The target is 4-hydroxy-4-methyl-2-oxoglutarate aldolase.

Target sequence: MDDFSTCDLCDAHKDAGDGGEFRVLPPVFTSYGGRVRFAGPASTVKCHEDNSLVKAALDEPGRGRVLVVDGGGSRRRALVGGNLAAAAARNGWAGLVVDGAVRDLAELAACDVGIRALAAMPMPTVKRNEGQRDLPVQVQGVRVAPGEWVVADEDGIVVMPARP

Starting nanobody, numbered sequentially along the chain: QVQLVETGGGLVQPGGSLRLSCTASGFRLKWWSMYWVRQAPGKGLEWLSEIEPDDGKTSYADSVKGRFTISRDNAKNTLYLQMNSLQPDDTAVYFCAKESPTAPRGDGVMGYWGQGTQVTVSS

Predicted structure:
């Protein structure tokens, strides 16, 4: 288990400019999962109000990865609910960072997986089997490429090119 | 750590050619827009070329279009600039640069730069 702190990582990189390779995500994500602290290499999904590829990814072995979901910041329909959170925990994902909404908050909190999202929204998405996987995505103005390392804790979420 | 190392600069006669290389480490070149820029004596930075991630779509400044070619080798994690028909006005320090992970796409903001390589076009 990695013993990283977002504050310590920020201290180590505080002289880098805003255009540097060490990134701190804007403080707009709320923790919904049962695991507040998590870290791992990114696996990516880009989608718009369609969680087909989120489901496909979470049904695979997670192997300690963090799924970064670029939902375009839409809060109109939830991309992740209780069933997908349970699948993520069962399949060994370290966490999810969702640029979008979630639902089933009591169920999410009971799952041993990190979940960060913008808001709760009880209305689910439809499934049109649309989107892209495993390409660079953008979450809240921050670009994240597959394999980049995500670290989350009580103080926030950081992204960097490689494991700290 | 992210690093970009340019090589291939030197002295060349007008009309000559050079090929610049930029070896990247600490990130995968294929995931990011990459750029060549230059700075001539007494002038500001001039954007020259971009190669986009994945399919490698390229674009060029009018000043170099038709003479310069950007390319990459993802297996070697290396970016190239082939420069043909060089003129004295092409004399500059040439830099490769990586797309900023936090800047708007397409506005030319670059997050990391190499140290540059000198190209001198002179009789």
């Amino acid at each position: 288990m990695d013993d990283f702190s977002t504050c310590d990582l920020c201290d180590a990189h505080k002289d880098a400019g805003d255009g540097g390779e060490f990134r701190v995500l804007p403080p707009v994500f709320t923790s919904y999962g049962g695991r507040v602290r998590f870290a791992g290499p990114a696996s990516t999904v880009k989608c718009h109000e369609d969680n087909s590829l989120v489901k496909a990814a979470l049904d695979e072995p997670g192997r300690g990865r963090v799924l970064v979901v670029d939902g375009g910041g839409s809060r109109r329909r939830a991309l992740v609910g209780g069933n997908l959170a349970a699948a993520a925990a069962r399949n060994g994902w370290a966490g999810l960072v969702v640029d979008g909404a979630v639902r089933d908050l009591a169920e999410l909190a009971a799952c041993d997986v990190g979940i960060r999202a913008l808001a709760a929204m009880p209305m689910p998405t439809v499934k049109r089997n649309e989107g892209q996987r495993d390409l660079p995505v953008q979450v809240q103005g921050v670009r994240v490429a597959p394999g980049e390392w995500v670290v989350a804790d009580e103080d926030g979420i950081v992204v960097m090119p490689a494991r700290p | 750590q992210v690093q970009l190392v340019e090589t291939g600069g030197g002295l060349v006669q007008p009309g000559g050619s050079l090929r610049l290389s930029c070896t990247a480490s600490g990130f995968r070149l294929k995931w990011w827009s990459m750029y060549w820029v230059r700075q001539a004596p007494g002038k500001g930075l001039e954007w020259l070329s971009e190669i986009e991630p994945d399919d490698g779509k390229t674009s060029y400044a009018d000043s170099v279009k038709g003479r310069f070619t950007i390319s990459r080798d993802n297996a070697k994690n290396t970016l190239y600039l082939q420069m043909n028909s060089l003129q004295p006005d092409d004399t500059a320090v040439y830099f490769c640069a990586k797309e900023s992970p936090t800047a708007p796409r397409g506005d030319g903001v670059m997050g990391y730069w190499g140290q540059g390589t000198q190209v001198t076009v002179s009789s």

Structures and binding changes alike come from predictions of each variant's interface, not from measurement.

The first step pairs W32V in the binder's CDR1 with T102K in CDR3, and the variant ranks far worse than the start. Originally, W32 rests against target R143 and A145, and T102 against target R23. With both replaced, the binder cannot be placed reliably, and neither substitution can be blamed alone.

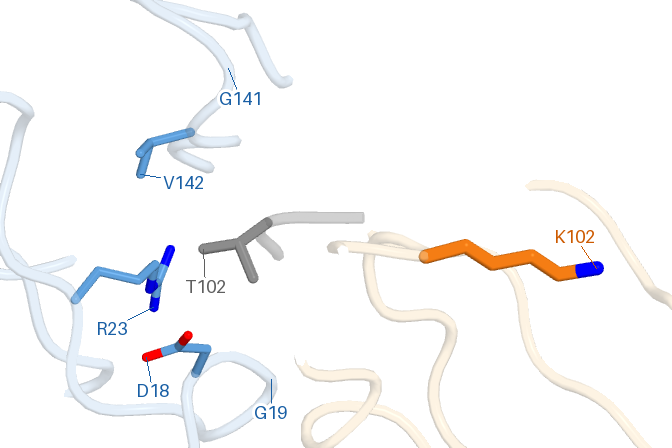
T102K overlaid on the earlier pose, with the old side chain gray, the new one orange, and target residues including R23 and V142 blue. These views use one predicted model apiece and draw its polar contacts as dashes; the text follows the consensus of the predictions, so the two can differ.

W32R on its own is predicted to be strongly deleterious. No dependable complex emerges, which suggests that a positive side chain is a poor replacement for a flat ring beside the positive target R143.

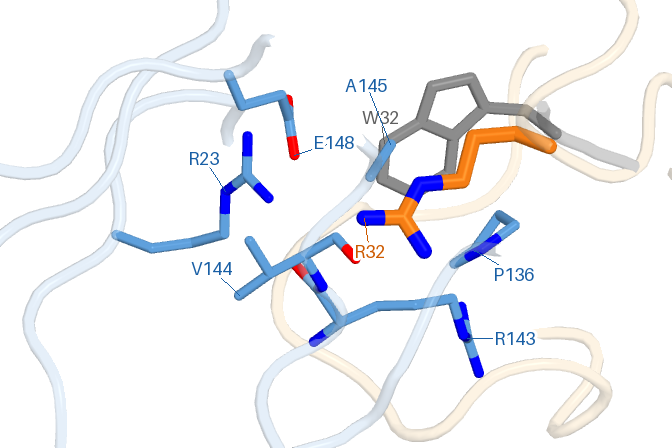
W32R overlaid on the earlier pose, near target R143, A145 and E148.

Next, R105W in CDR3 gives a much poorer predicted binder. It removes a positive charge close to target R143, yet leaves the binding mode unresolved. The bulky indole may cost more than relief from repulsion gains.

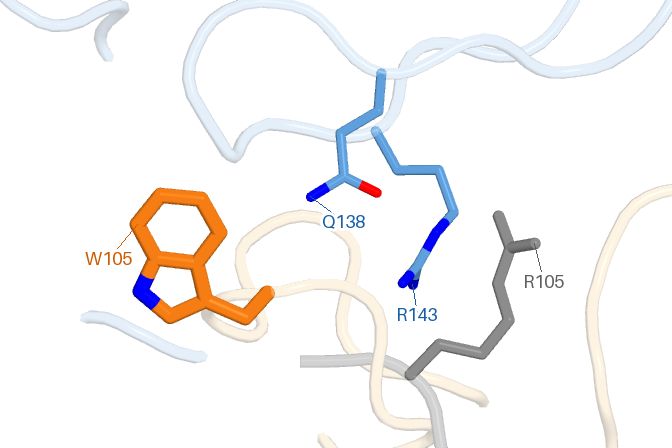
R105W on the earlier pose, beside target Q138 and R143.

A103W, also in CDR3, is computed to be highly unfavorable. The alanine has no consistent target contact, and the tryptophan variant has no trustworthy placement, perhaps for lack of room. The starting sequence remains the working design.

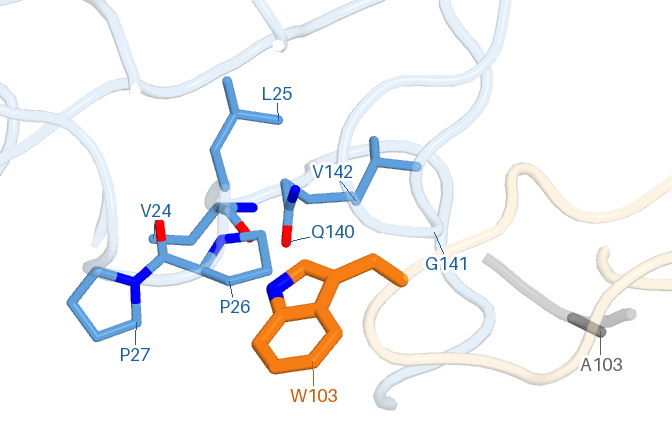
A103W on the earlier pose, with target V24, P26, G141 and V142.

Y112L, at the end of CDR3, ranks better. The tyrosine only grazes target E21, and the leucine lightly brushes target G19 and E21. These marginal contacts do not explain the gain. Y112L enters the working design.

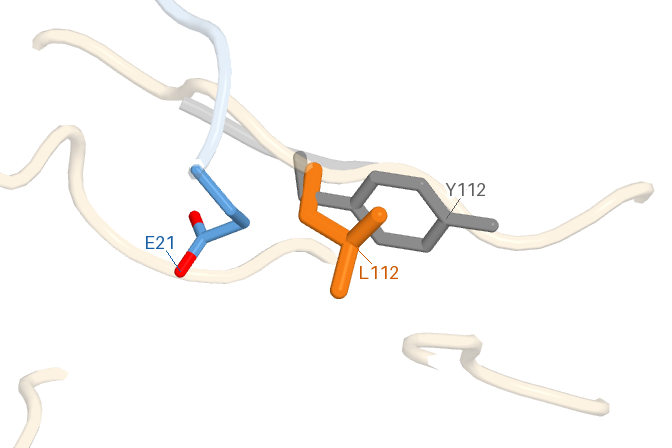
Y112L beside target E21.

With W32M, the nanobody is expected to be a much weaker binder than this working design. Methionine is hydrophobic but has no ring to lay against target R143 and A145, and the modelled complex becomes uncertain. Hydrophobicity alone seems insufficient here.

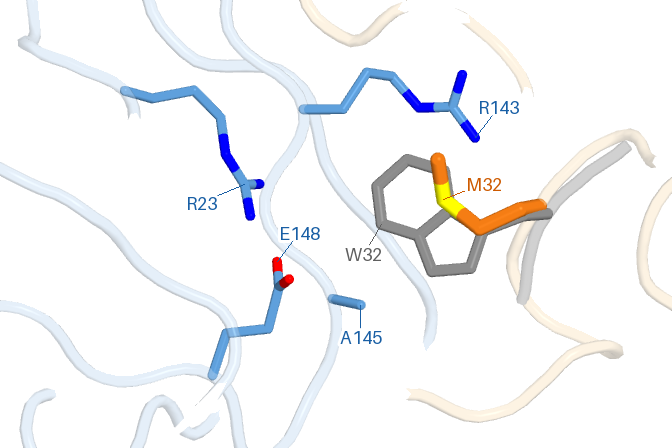
W32M superimposed on the earlier pose, near target R23, R143 and A145.

The next step, T102Y, is predicted to be strongly beneficial. Where threonine meets only target R23, tyrosine lies against target G20, R23 and V142 and hydrogen-bonds to the backbone of target V24. Binder L112 also gains contact with target D18. The ring plausibly helps by spanning two target segments that threonine is too short to bridge. T102Y joins Y112L in the working design.

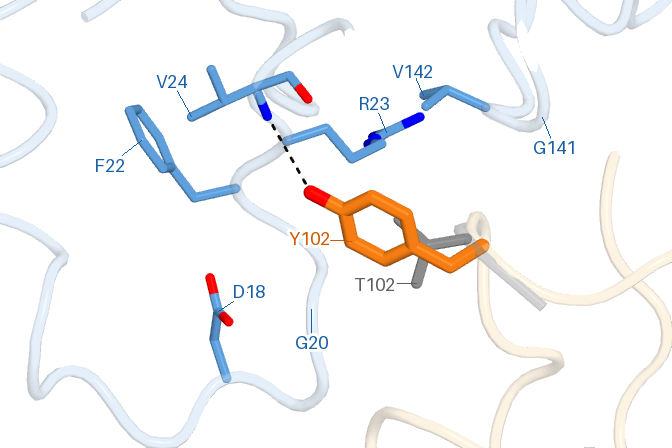
T102Y among target G20, R23, V24 and V142.

W32A ranks far worse. Only a methyl group remains in place of the side chain that covers target R143 and A145, and no credible arrangement is found. Like the other replacements here, it points to a need for tryptophan's broad aromatic face.

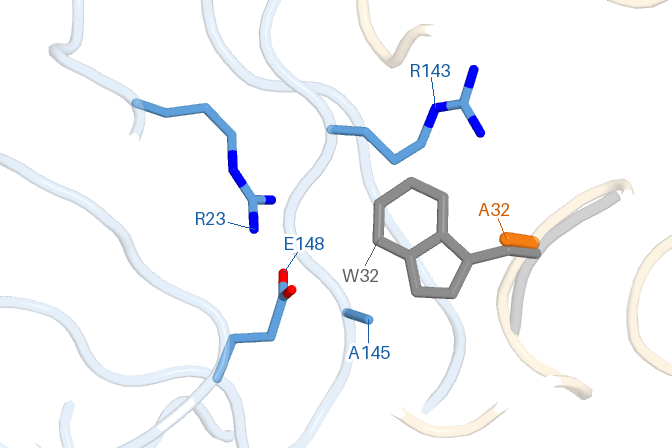
W32A on the earlier pose, with target R143, A145 and E148.

In CDR3, P101Y is computed to be very unfavorable. Proline sits against target G20 and R23, with a backbone-to-backbone hydrogen bond to target R143. Tyrosine keeps that bond, contacts target E21 and R23, and hydrogen-bonds to the backbone of target F22, while binder F27 reaches target P161. However, binder Y102 loses its contacts with target G20, R23 and V24. The new ring apparently displaces a more valuable neighbor.

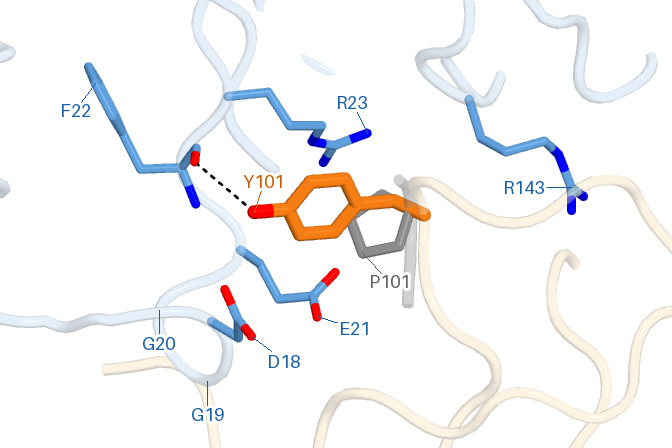
P101Y with target G20, E21, F22, R23 and R143.

K98I, at the base of CDR3, makes a far poorer predicted binder. Lysine lies along target E21 and forms a salt bridge with it, which isoleucine cannot do. The variant has no reliable placement, suggesting that this charge pair anchors the loop.

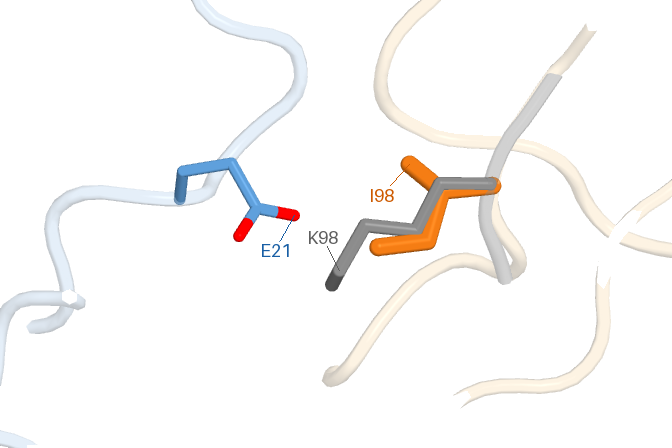
K98I overlaid on the earlier pose, beside target E21.

Y102D ranks worse than the working design. Aspartate retains contact with target R23 but gives up target G20 and V142 and the hydrogen bond to target V24. Any attraction to the arginine seems too little to replace the ring's reach.

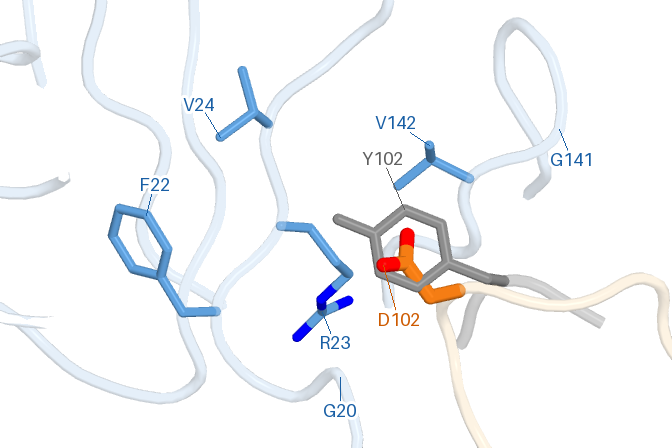
Y102D near target G20, R23, V24 and V142.

Together, P101A and P104A are predicted to be strongly deleterious. A101 preserves the proline's contacts with target G20 and R23 and its backbone bond to target R143. Binder position 104 goes from skimming target Q138 and R143 to skimming only Q138, and binder L112 loses target D18. These small shifts hardly explain the drop. The prolines may hold CDR3 in shape, though this step cannot separate their roles.

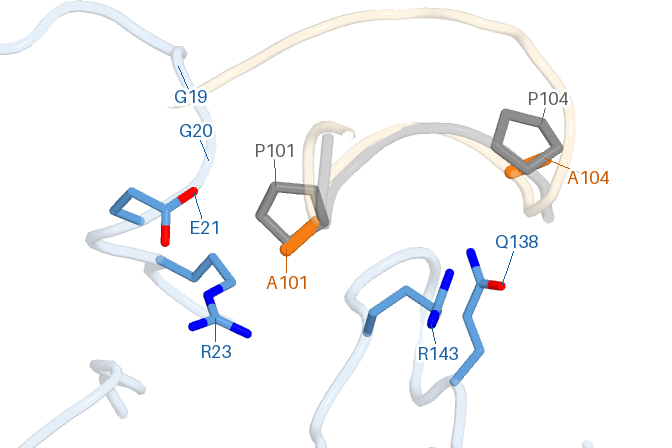
P101A and P104A with target G20, R23, Q138 and R143.

G111D, late in CDR3, is expected to give a much weaker binder. Glycine makes only glancing contact with target G19, yet with aspartate the complex is poorly defined. The loop may need glycine's backbone freedom, or the new charge may be repelled by target E21.

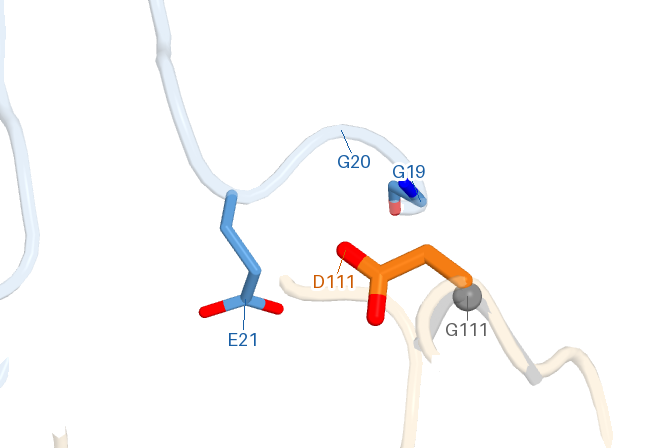
G111D on the earlier pose, near target G19, G20 and E21.

The combination of R105F and D107S is computed to be favorable. In the working design, R105 hydrogen-bonds to the backbone of target P136 but presses against the like-charged target R143. Phenylalanine instead lies against target P136, V137 and R143, and binder A103 gains a backbone hydrogen bond to target Q138. Binder position 107 has no lasting contact before or after. A neutral ring smaller than tryptophan may relieve the repulsion while still fitting, but neither substitution is tested alone. Both are carried forward.

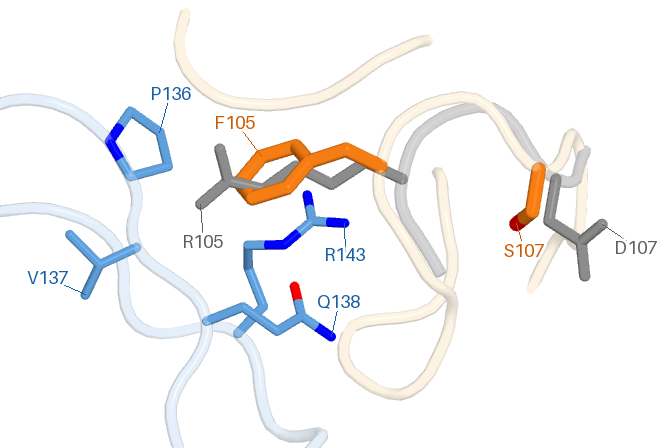
R105F and D107S with target P136, V137, Q138 and R143.

F105Y is predicted to be roughly neutral. Tyrosine stays on target R143 and trades target P136 and V137 for Q138, while binder A103 loses its bond to target Q138. Either ring appears acceptable, and the working design keeps F105.

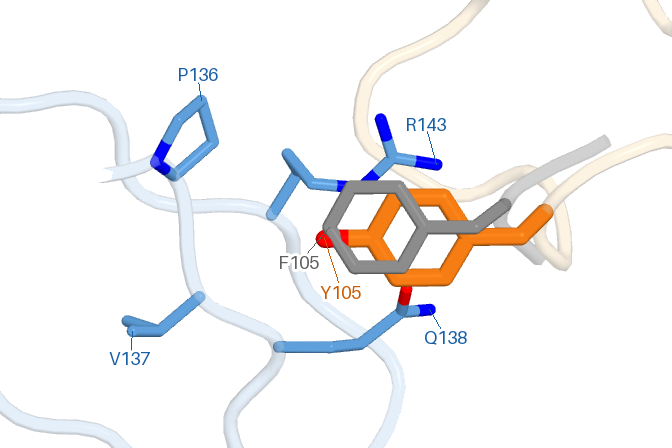
F105Y beside target P136, V137, Q138 and R143.

G111D, repeated on the updated working design, again ranks far worse. Glycine's light touch on target G19 gives way to an uncertain complex, so the substitutions at binder positions 105 and 107 do not make aspartate tolerable.

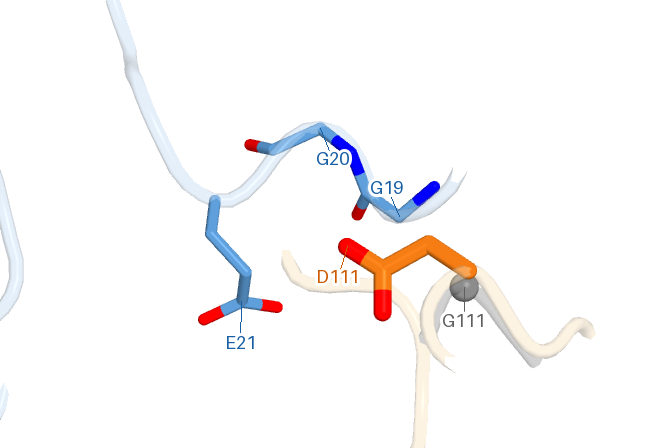
G111D superimposed on the earlier pose, with target G19, G20 and E21.

Y102V yields a much poorer predicted binder. Tyrosine here contacts target G20, R23 and V142, whereas valine reaches only R23. Binder A103 also loses its backbone hydrogen bonds to target Q138 and R143, and binder F105 loses target P136. The tyrosine probably helps seat the adjoining stretch of CDR3.

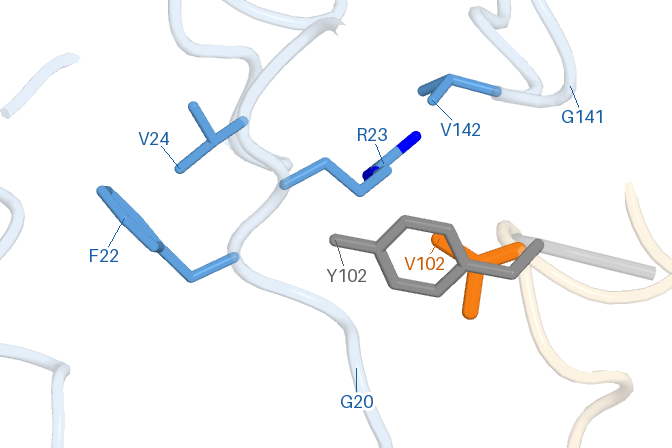
Y102V among target G20, R23, V24 and V142.

The best design of the series carries T102Y, R105F, D107S and Y112L. It ranks far better than the start, and its interface is predicted with confidence.

Final sequence: QVQLVETGGGLVQPGGSLRLSCTASGFRLKWWSMYWVRQAPGKGLEWLSEIEPDDGKTSYADSVKGRFTISRDNAKNTLYLQMNSLQPDDTAVYFCAKESPYAPFGSGVMGLWGQGTQVTVSS

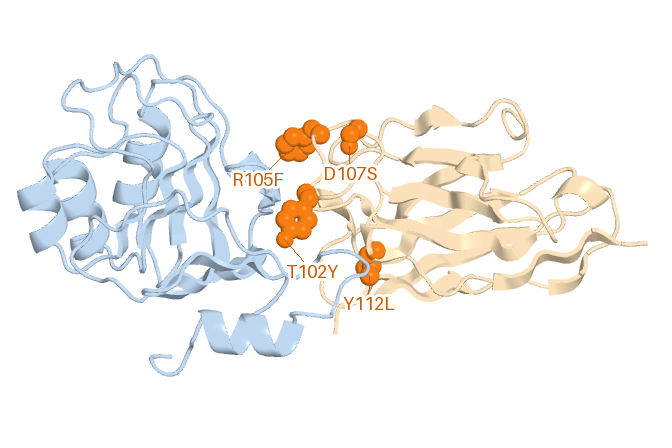
The whole final complex, with the target pale blue, the binder pale orange, and side chains that differ from the start as orange spheres.

The predictions favor a binder that covers two target segments, G20 to R23 and L135 to P146, with rings and complementary charges. In CDR1, W31 lies against target L135, P136, A145 and P146, and W32 against target R143. In CDR3, K98 and E99 form salt bridges with target E21 and R143 respectively, while framework V2 contacts target E21 and P161. The roles of binder V2, W31 and E99 rest on modelled contacts alone, since none is varied.

Along the rest of CDR3, the predictions favor proline at 101 and alanine at 103, both hydrogen-bonding through the backbone, tyrosine at 102 to bridge the two segments, and phenylalanine or tyrosine at 105 beside target R143. Leucine is preferred to tyrosine at 112, for unclear reasons. They disfavor nonaromatic replacements at 32 or 102, loss of the lysine at 98, tyrosine at 101, tryptophan at 103 or 105, removal of both prolines at 101 and 104, and aspartate in place of G111.